A binder for this site has to satisfy two kinds of surface at once. Exposed strands offer branched, nonpolar side chains that need to be covered, while lysine, arginine, aspartate and glutamate sit close by and need partners of opposite charge or hydrogen bonds. A side chain that suits one patch can be badly placed a few ångströms away.

The target is a bacterial TNase-like domain-containing protein, related to the staphylococcal nuclease family. The binder is a small protein of three helices. Nothing described here has been made or assayed: the structures are modelled, and the effects on binding are predictions.

Target sequence: MLRGNRSYIRFLLSLVLLVTLQACASDYGSADNPKTGYLYGPVIGITDGDTLTILSPIKKQVKIRLAEIHTPERGQPFGTSAKEQLSDMVFQKDIAIKLVDIDRYERIVGRVYVGDLDVNAELVRIGAPWVYRKYAKDFGLYELEDEARDAKRGLWSQSPQIPPWEWRRR

Starting binder sequence: MVEDMTLEEFVKKVEEKLPDTEAFAVAFVMLYGAASTPEGKESYEIFKERQLKKMKEKGGFAGLTEEELKALFKVLDKKAE

Co-folded model of the target and the binder:
């Protein structure tokens, strides 16, 4: 990530505020995203099954980390499949993001929606990620993970299932 | 007068201390536009709580003091009512 100087950042913040008052009022309820009041932007890149990039309303690229789930790593079994599944749902579409946090890697952490589709939940339902059960607050995700496991969908279709946090230790 | 910082004063303080914070700037802008709706206000309140907790636990956020972060959130509070 490029570091900006202080004059650039001051100018950017002032300009952003002016543009935001007009642009945000017009864009928050687009026909492609009925969830007004959420953060939004078109998806311009997919890094892996739980990380994507949007072009924000202020023309900045920002990484979005899907909250409460972990997909396999890119070199791990099912990693490419998880990436493809996310891409099929969101690439080149406007998404809505329910903002939860910003992590230490400067990614916006949130729940992602395309229209009425809860992307985090749908990925879990089809067996693309693990739910991070220690810290997950949405019990519906646990139920969807159990359904996917019982139906042997996605990553649950083969053994052994090595979570990405264990895979990294190899 | 902890709560009376204007947006212009906040931008000036941010300029003095700000490291690389593009995600924060994007989040602030998006929340400013969304905070006037019930759904956006909910998301804003969750985000604010988390950032203030990090500030108290770590003593810093994006190079801002606790006062500066609170001043930023007062701007958003006015937008959210």
């Amino acid at each position: 990530m490029l570091r900006g100087n202080r004059s650039y950042i001051r100018f950017l913040l002032s300009l952003v505020l002016l543009v935001t008052l007009q642009a945000c009022a017009s864009d928050y309820g687009s026909a492609d995203n009925p969830k007004t009041g959420y953060l939004y932007g078109p998806v311009i890149g997919i890094t892996d099954g739980d990380t994507l990039t949007i072009l924000s309303p202020i023309k900045k690229q920002v990484k979005i980390r899907l909250a409460e789930i972990h997909t396999p790593e890119r070199g791990q079994p099912f990693g490419t499949s998880a990436k493809e599944q996310l891409s099929d749902m969101v690439f080149q579409k406007d998404i809505a993001i329910k903002l939860v946090d910003i992590d230490r890697y400067e990614r916006i952490v949130g729940r992602v929606y395309v229209g009425d589709l809860d992307v985090n939940a749908e990925l879990v339902r089809i067996g693309a990620p693990w739910v991070y059960r220690k810290y997950a607050k949405d019990f519906g995700l646990y139920e969807l993970e159990d359904e996917a496991r019982d139906a042997k969908r996605g990553l649950w279709s083969q053994s052994p299932q090595i979570p990405p946090w264990e895979w990294r230790r190899r | 007068m902890v709560e009376d910082m204007t947006l212009e004063e906040f931008v000036k303080k941010v300029e003095e201390k700000l490291p690389d914070t593009e995600a924060f700037a994007v989040a602030f802008v998006m929340l400013y536009g969304a905070a006037s709706t019930p759904e956006g206000k909910e998301s804003y309140e969750i985000f604010k709580e988390r950032q203030l907790k990090k500030m108290k636990e770590k003593g810093g956020f994006a190079g801002l003091t606790e006062e500066e972060l609170k001043a930023l959130f007062k701007v958003l509070d006015k937008k959210a009512e």

In the starting model, helix 2 of the binder lies over the nonpolar strands. Its Val26 packs against target Ser56, Ile58, Val62 and Ile108, its Ala23 and Phe24 against Ile102, and its Glu22 forms a salt bridge with target Lys60. Helix 3 supplies Phe47, which covers target Leu99, Asp101 and Ile102, and a polar group: Glu42 pairs with Lys98, Arg50 and Gln51 hydrogen-bond to the Val100 backbone and to Asp101, and Lys54 forms a salt bridge with Asp101. This design is the first reference.

## Trial 1: P19L, E39D, F47M

Three changes are made together. Binder Pro19, in a loop, has no steady contact with the target. Glu39, at the start of helix 3, packs against target Tyr38, and Phe47 lies on Leu99, Asp101 and Ile102. The combination is expected to be a much weaker binder, and the reference stays. The model finds no dependable placement for this variant, so its new contacts cannot be read. One possible reason is that Met47 lacks the aromatic ring of Phe, but the trial does not separate the three changes.

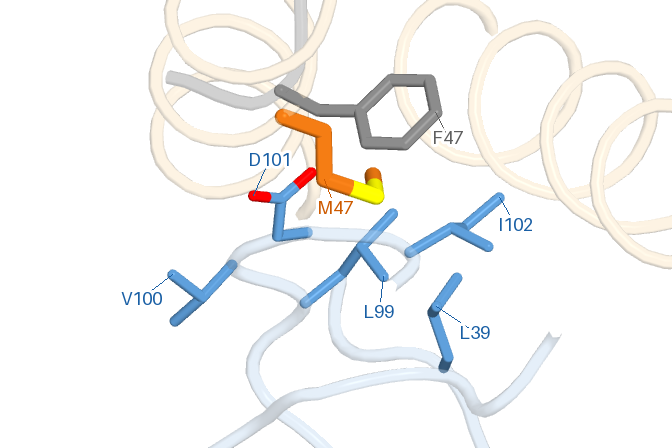
F47M in the binder, with the old side chain in gray, the new one in orange, and target residues Leu39, Leu99, Val100, Asp101 and Ile102 in blue. In every panel, a dashed line is a polar contact in that particular model; the text goes by what most predictions agree on, which may be fewer bonds.

## Trial 2: E22N, V29Y, S43T

Glu22 of the binder pairs with target Lys60, Val29 has no steady contact, and Ser43 hydrogen-bonds to the backbone of target Leu99. With all three replaced, the design outperforms the reference in silico by a wide margin and becomes the new reference, carrying Asn22, Tyr29 and Thr43. The binder shifts on the target. Asn22 packs on Lys60 and hydrogen-bonds to the backbone of Gln61, Tyr29 packs on Pro57 and Ile58, and Thr43 packs on Leu99. Elsewhere, binder Glu15 now forms a salt bridge with Lys60, and Met30 reaches Leu99. The gain may come partly from the aromatic surface that Tyr29 adds, though it belongs to the group as a whole.

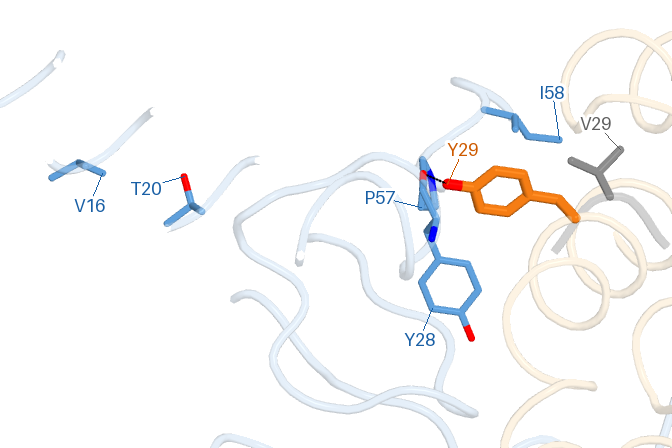
V29Y in the binder, near target residues Val16, Thr20, Tyr28, Pro57 and Ile58.

## Trial 3: L7V, N22R, V26Q

Leu7, in helix 1, has no steady contact. Asn22 packs on target Lys60 and bonds to the Gln61 backbone, while Val26 sits among Leu39, Ser56, Ile58, Val62 and Ile108. The predicted effect of the three changes is strongly negative, and the reference is kept. Val7 still touches nothing steadily, and Arg22 loses the contacts of Asn22. Gln26 hydrogen-bonds to Ser56 but packs only on Ile58 and Val62. A polar side chain in a mostly nonpolar pocket is a likely part of the problem, although the loss at position 22 could matter as much.

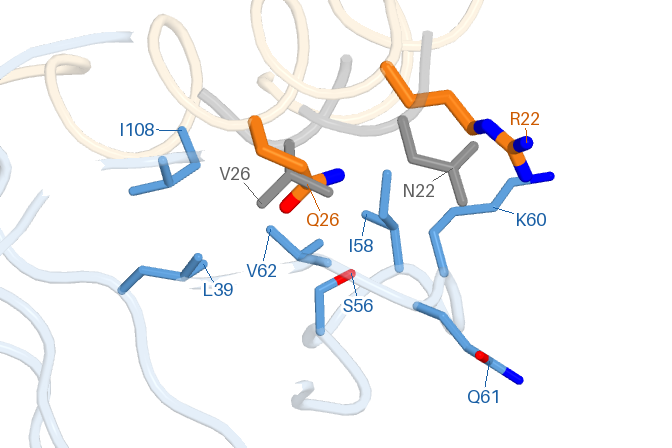
V26Q and N22R in the binder, near target residues Leu39, Ser56, Ile58, Lys60, Gln61, Val62 and Ile108.

## Trial 4: A27G, F47Y, R50K

Ala27 makes only light contact with target Leu99, Ile102 and Ile108. Phe47 packs on Leu99, Asp101 and Ile102, and Arg50 hydrogen-bonds to the backbone of Val100. Together the changes score far below the reference, which is retained. The modelled complex is too uncertain to show what the new residues touch. The added hydroxyl of Tyr47 may sit poorly against the nonpolar residues there, but the glycine or the lysine could equally be responsible.

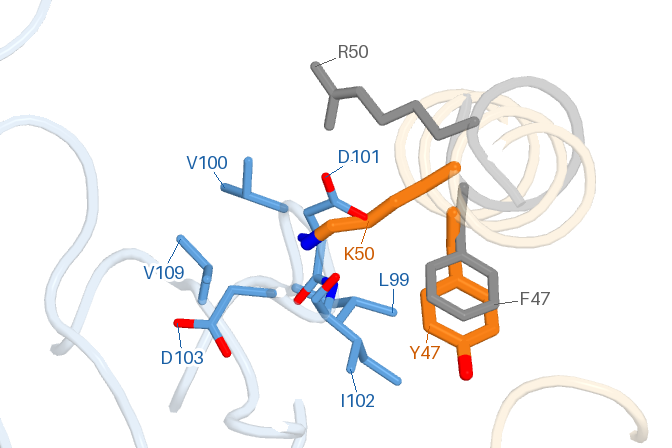
F47Y and R50K in the binder, near target residues Leu99, Val100, Asp101, Ile102, Asp103 and Val109.

## Trial 5: A25R, Y29V, Q51L

Ala25 packs on target Lys60, Tyr29 on Pro57 and Ile58, and Gln51 hydrogen-bonds to Asp101. This set is predicted to weaken binding greatly, so the reference does not move. Arg25 places a positive charge close to Lys60, and neither Val29 nor Leu51 holds a steady contact. Binder Glu15 also loses its salt bridge and packing with Lys60, and Ala23 leaves Ile102 while Ala27 gains it. Repulsion between Arg25 and Lys60 probably contributes, alongside the contacts lost at the other two positions.

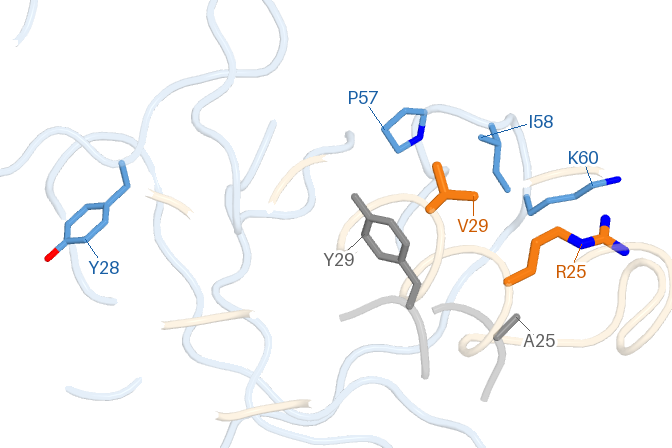
A25R and Y29V in the binder, near target residues Tyr28, Pro57, Ile58 and Lys60.

## Trial 6: A23M

This single change replaces Ala23, a small helix 2 residue that packs on target Ile102 and Glu106. The variant is expected to be a far weaker binder than the reference, which stays in place. Met23 packs on Val62 instead, and the whole binder shifts. Leu7 gains Pro57 and Ile58, and Met30 gains Ile108, but Glu15 no longer packs on Lys60, Asn22 loses its hydrogen bond to the Gln61 backbone, and Phe24 leaves Ile102. The likely reason is size: the longer side chain seems not to fit where Ala does.

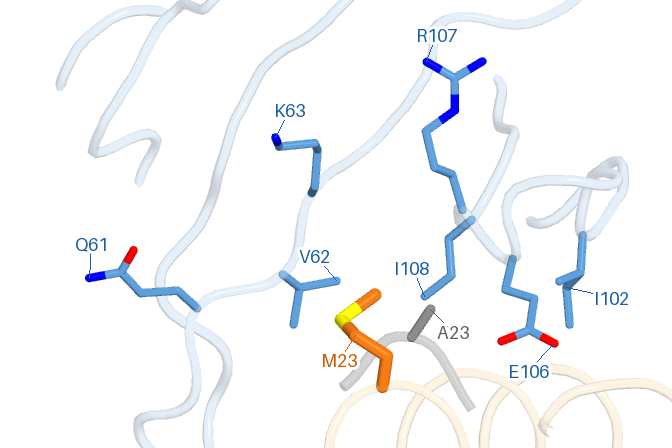
A23M in the binder, near target residues Gln61, Val62, Lys63, Ile102, Glu106, Arg107 and Ile108.

## Trial 7: Y29H

Tyr29 is changed alone, from its position against target Pro57 and Ile58. In silico, the variant performs about as well as the reference, and Tyr29 is kept. His29 packs on Ile58 but not on Pro57, while binder Thr37 gains a hydrogen bond to target Thr36. Both side chains are aromatic, which may be why the exchange costs so little.

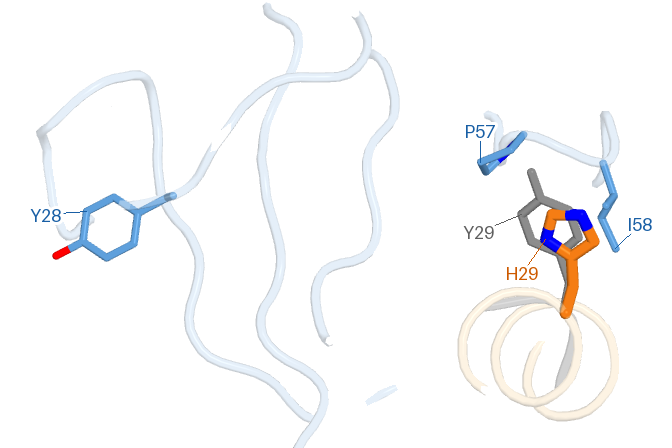
Y29H in the binder, near target residues Tyr28, Pro57 and Ile58.

## Trial 8: A25V

Ala25, which packs on target Lys60, becomes a slightly larger nonpolar residue. Almost no predicted effect follows, and the reference is unchanged. Val25 packs on Lys60 just as Ala25 does. A modest increase in size without added charge appears to be tolerated here.

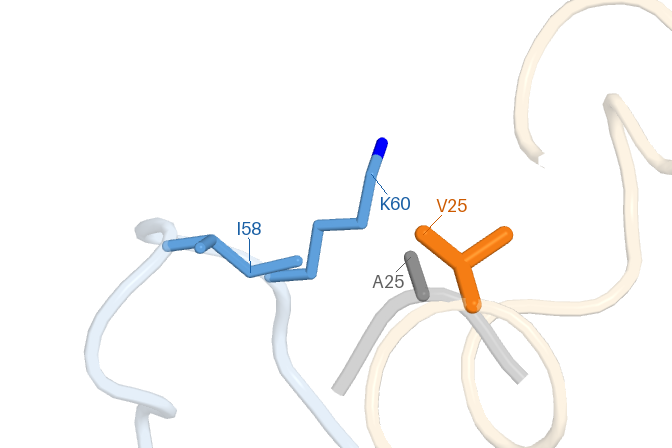
A25V in the binder, near target residues Ile58 and Lys60.

## Trial 9: R50F

Arg50, in helix 3, hydrogen-bonds to the backbone of target Val100, and here it is the only residue replaced. The result scores far below the reference, which is not displaced. No reliable arrangement of the complex emerges, so the surroundings of Phe50 remain unknown. The plainest inference is that Phe cannot replace the hydrogen bond that the Arg side chain makes.

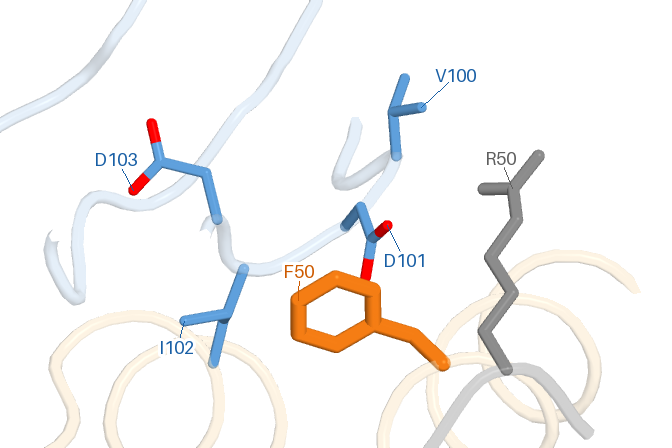
R50F in the binder, near target residues Val100, Asp101, Ile102 and Asp103.

## Trial 10: A25M, G33I, T43W

Ala25 packs on target Lys60, Gly33 has no steady contact, and Thr43 packs on Leu99. Replacing all three is predicted to weaken binding by a large amount, and the reference holds. The model is not confident enough to say where Met25, Ile33 or Trp43 lands. Each change adds bulk, so crowding is a reasonable suspicion, but the trial cannot say at which position.

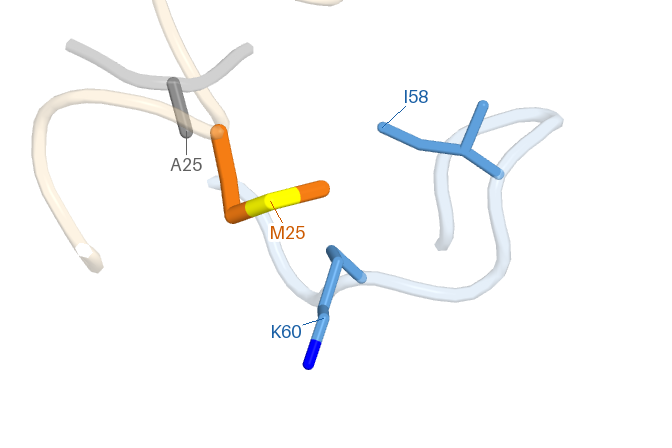
A25M in the binder, near target residues Ile58 and Lys60.

## Trial 11: T21S

Thr21 sits in the loop before helix 2 and packs on target Glu106. The change is predicted to strengthen binding, by a clear but not large margin, and Ser21 joins the reference. Ser21 hydrogen-bonds to Glu106 instead of packing on it. A hydroxyl bonded to a charged, polar residue plausibly suits this spot better than packing does.

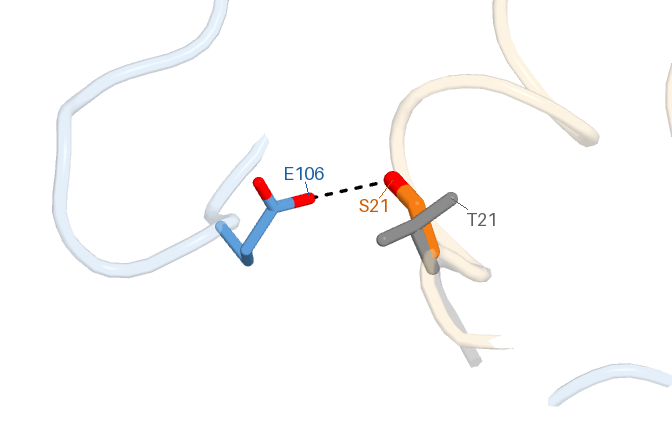
T21S in the binder, near target residue Glu106.

## Trial 12: L31M

Leu31, in helix 2, packs on target Leu99. Its replacement scores level with the reference, which keeps Leu31. Met31 has no steady contact, and the neighbors rearrange. Val11 gains Ile58, Ala23 exchanges Ile102 for Arg107, and Phe24 gains Glu106, while Ala34 loses Gly37 and Glu39 loses a hydrogen bond to Tyr38. The gains and losses may roughly cancel, though the contacts alone do not prove it.

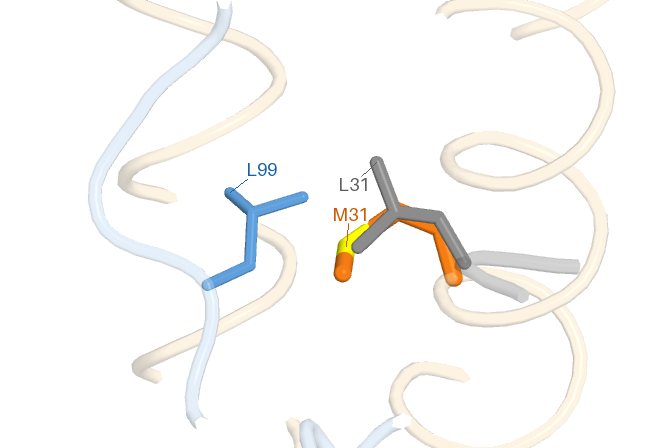
L31M in the binder, near target residue Leu99.

## Trial 13: E15M, N22D, A34S

Glu15, in helix 1, packs on target Lys60 and forms a salt bridge with it. Asn22 packs on the same lysine and bonds to the Gln61 backbone, and Ala34 packs on Gly37. The three changes together underperform in silico by a wide margin, leaving the reference as it was. Met15 has no steady contact, Asp22 only grazes Gln61, and Ser34 packs on Thr36. The binder shifts, and Arg50 loses its bond to the Val100 backbone. Losing the negative charge of Glu15 opposite Lys60 is one likely cause, not isolated from the others.

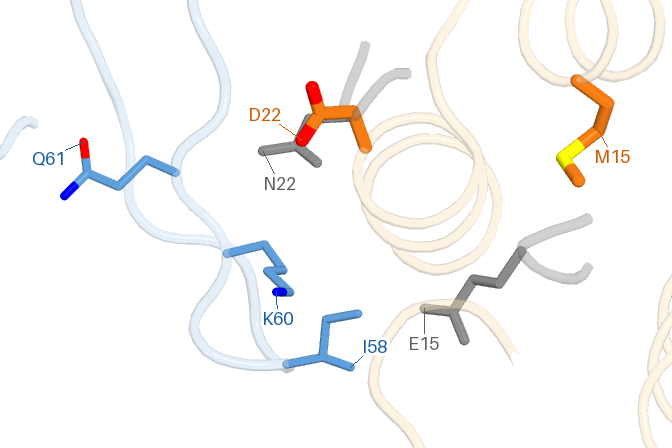
N22D and E15M in the binder, near target residues Ile58, Lys60 and Gln61.

## Trial 14: F24I

Phe24, in helix 2, packs on target Ile102. The variant is expected to be a weaker binder, a plain loss rather than a severe one, and Phe24 stays in the reference. Ile24 still packs on Ile102, and Val11 gains Ile58, but Ala23 leaves Ile102 and Thr37 leaves Thr36. Ile is smaller and has no aromatic ring, so it may cover the surface less fully.

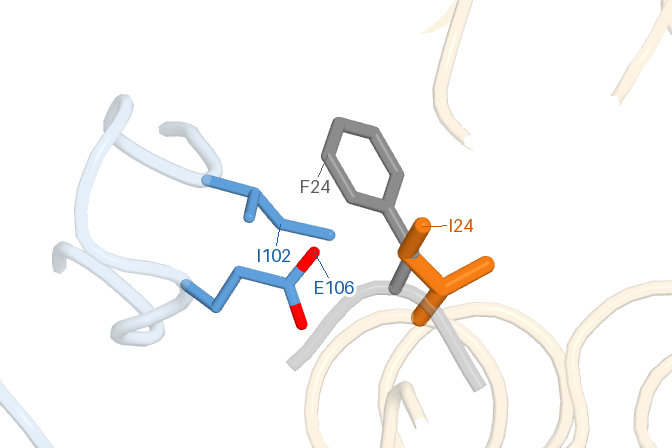
F24I in the binder, near target residues Ile102 and Glu106.

## Trial 15: F24Y

The same Phe24, packed on target Ile102, is changed to a residue that keeps the ring and adds a hydroxyl. The predicted effect is negative and large, so the reference remains. No trustworthy placement is available to show the contacts of Tyr24. The added polar group may be unwelcome beside nonpolar Ile102.

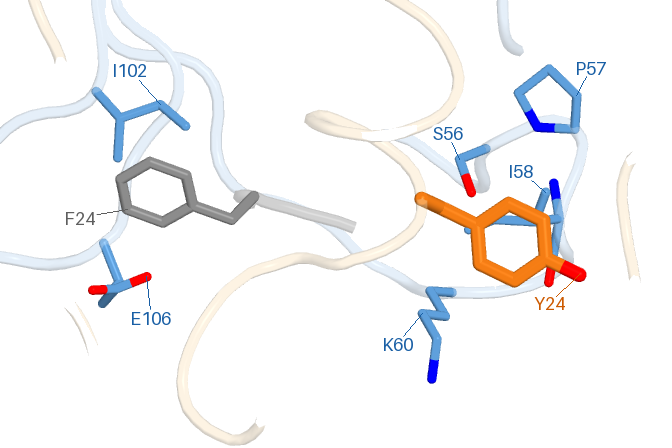
F24Y in the binder, near target residues Ser56, Pro57, Ile58, Lys60, Ile102 and Glu106.

## Trial 16: M30R

Met30, in helix 2, packs on target Tyr38, Leu39 and Leu99. With Arg in its place, the design scores far below the reference, which again stands. The complex is not modelled with enough confidence to locate Arg30. A positive charge replacing a nonpolar side chain against two leucines is the likely difficulty.

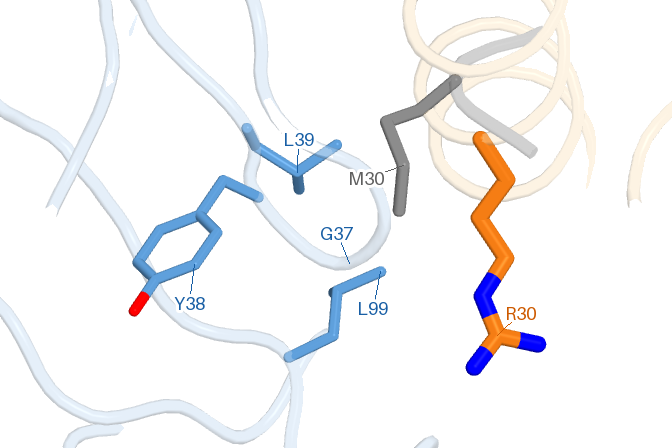
M30R in the binder, near target residues Gly37, Tyr38, Leu39 and Leu99.

## The best design and what the target wants

The overall best is the reference from trial 11, which carries E22N, V29Y, S43T and T21S and is predicted to bind far more strongly than the start.

Final binder sequence: MVEDMTLEEFVKKVEEKLPDSNAFAVAFYMLYGAASTPEGKETYEIFKERQLKKMKEKGGFAGLTEEELKALFKVLDKKAE

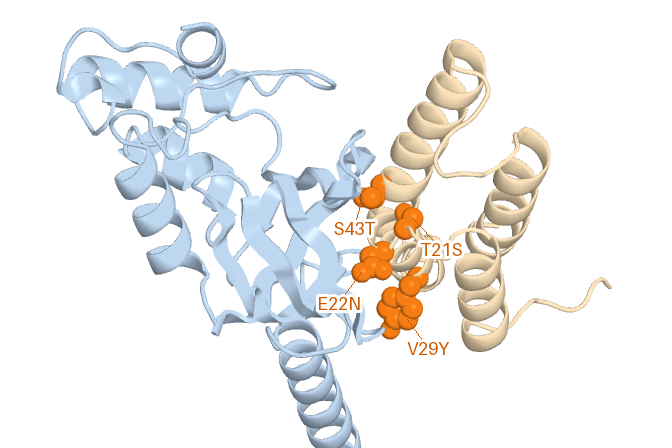
The whole final complex, with the target in pale blue, the binder in pale orange, and the side chains that differ from the start as orange spheres.

The predictions favor a nonpolar helix 2 over the strands. Position 24 wants Phe: Ile is predicted to be worse and Tyr much worse. Position 23 wants a residue as small as Ala, since Met displaces the binder. Position 30 favors Met over a charged Arg. Val26 fills the pocket around Ile58 and Val62, and a polar Gln looks unsuitable, though it was tried only in a group. Position 31 accepts Leu or Met.

Around target Lys60, the models favor Glu15 for its charge and Asn22 for its hydrogen bond, with Ala or Val at position 25. An added positive charge there is best avoided, although the evidence comes from grouped changes. Position 29 accepts Tyr or His against Ile58, and Ser21 suits Glu106.

On helix 3, Arg50 should stay: Phe is predicted to be far worse, and Lys fell within a losing group. Phe47 also looks worth keeping, since both groups that replaced it scored far lower. Gln51 and Lys54 answer target Asp101, but Gln51 was changed only in a group and Lys54 not at all, so their value is inferred from contacts.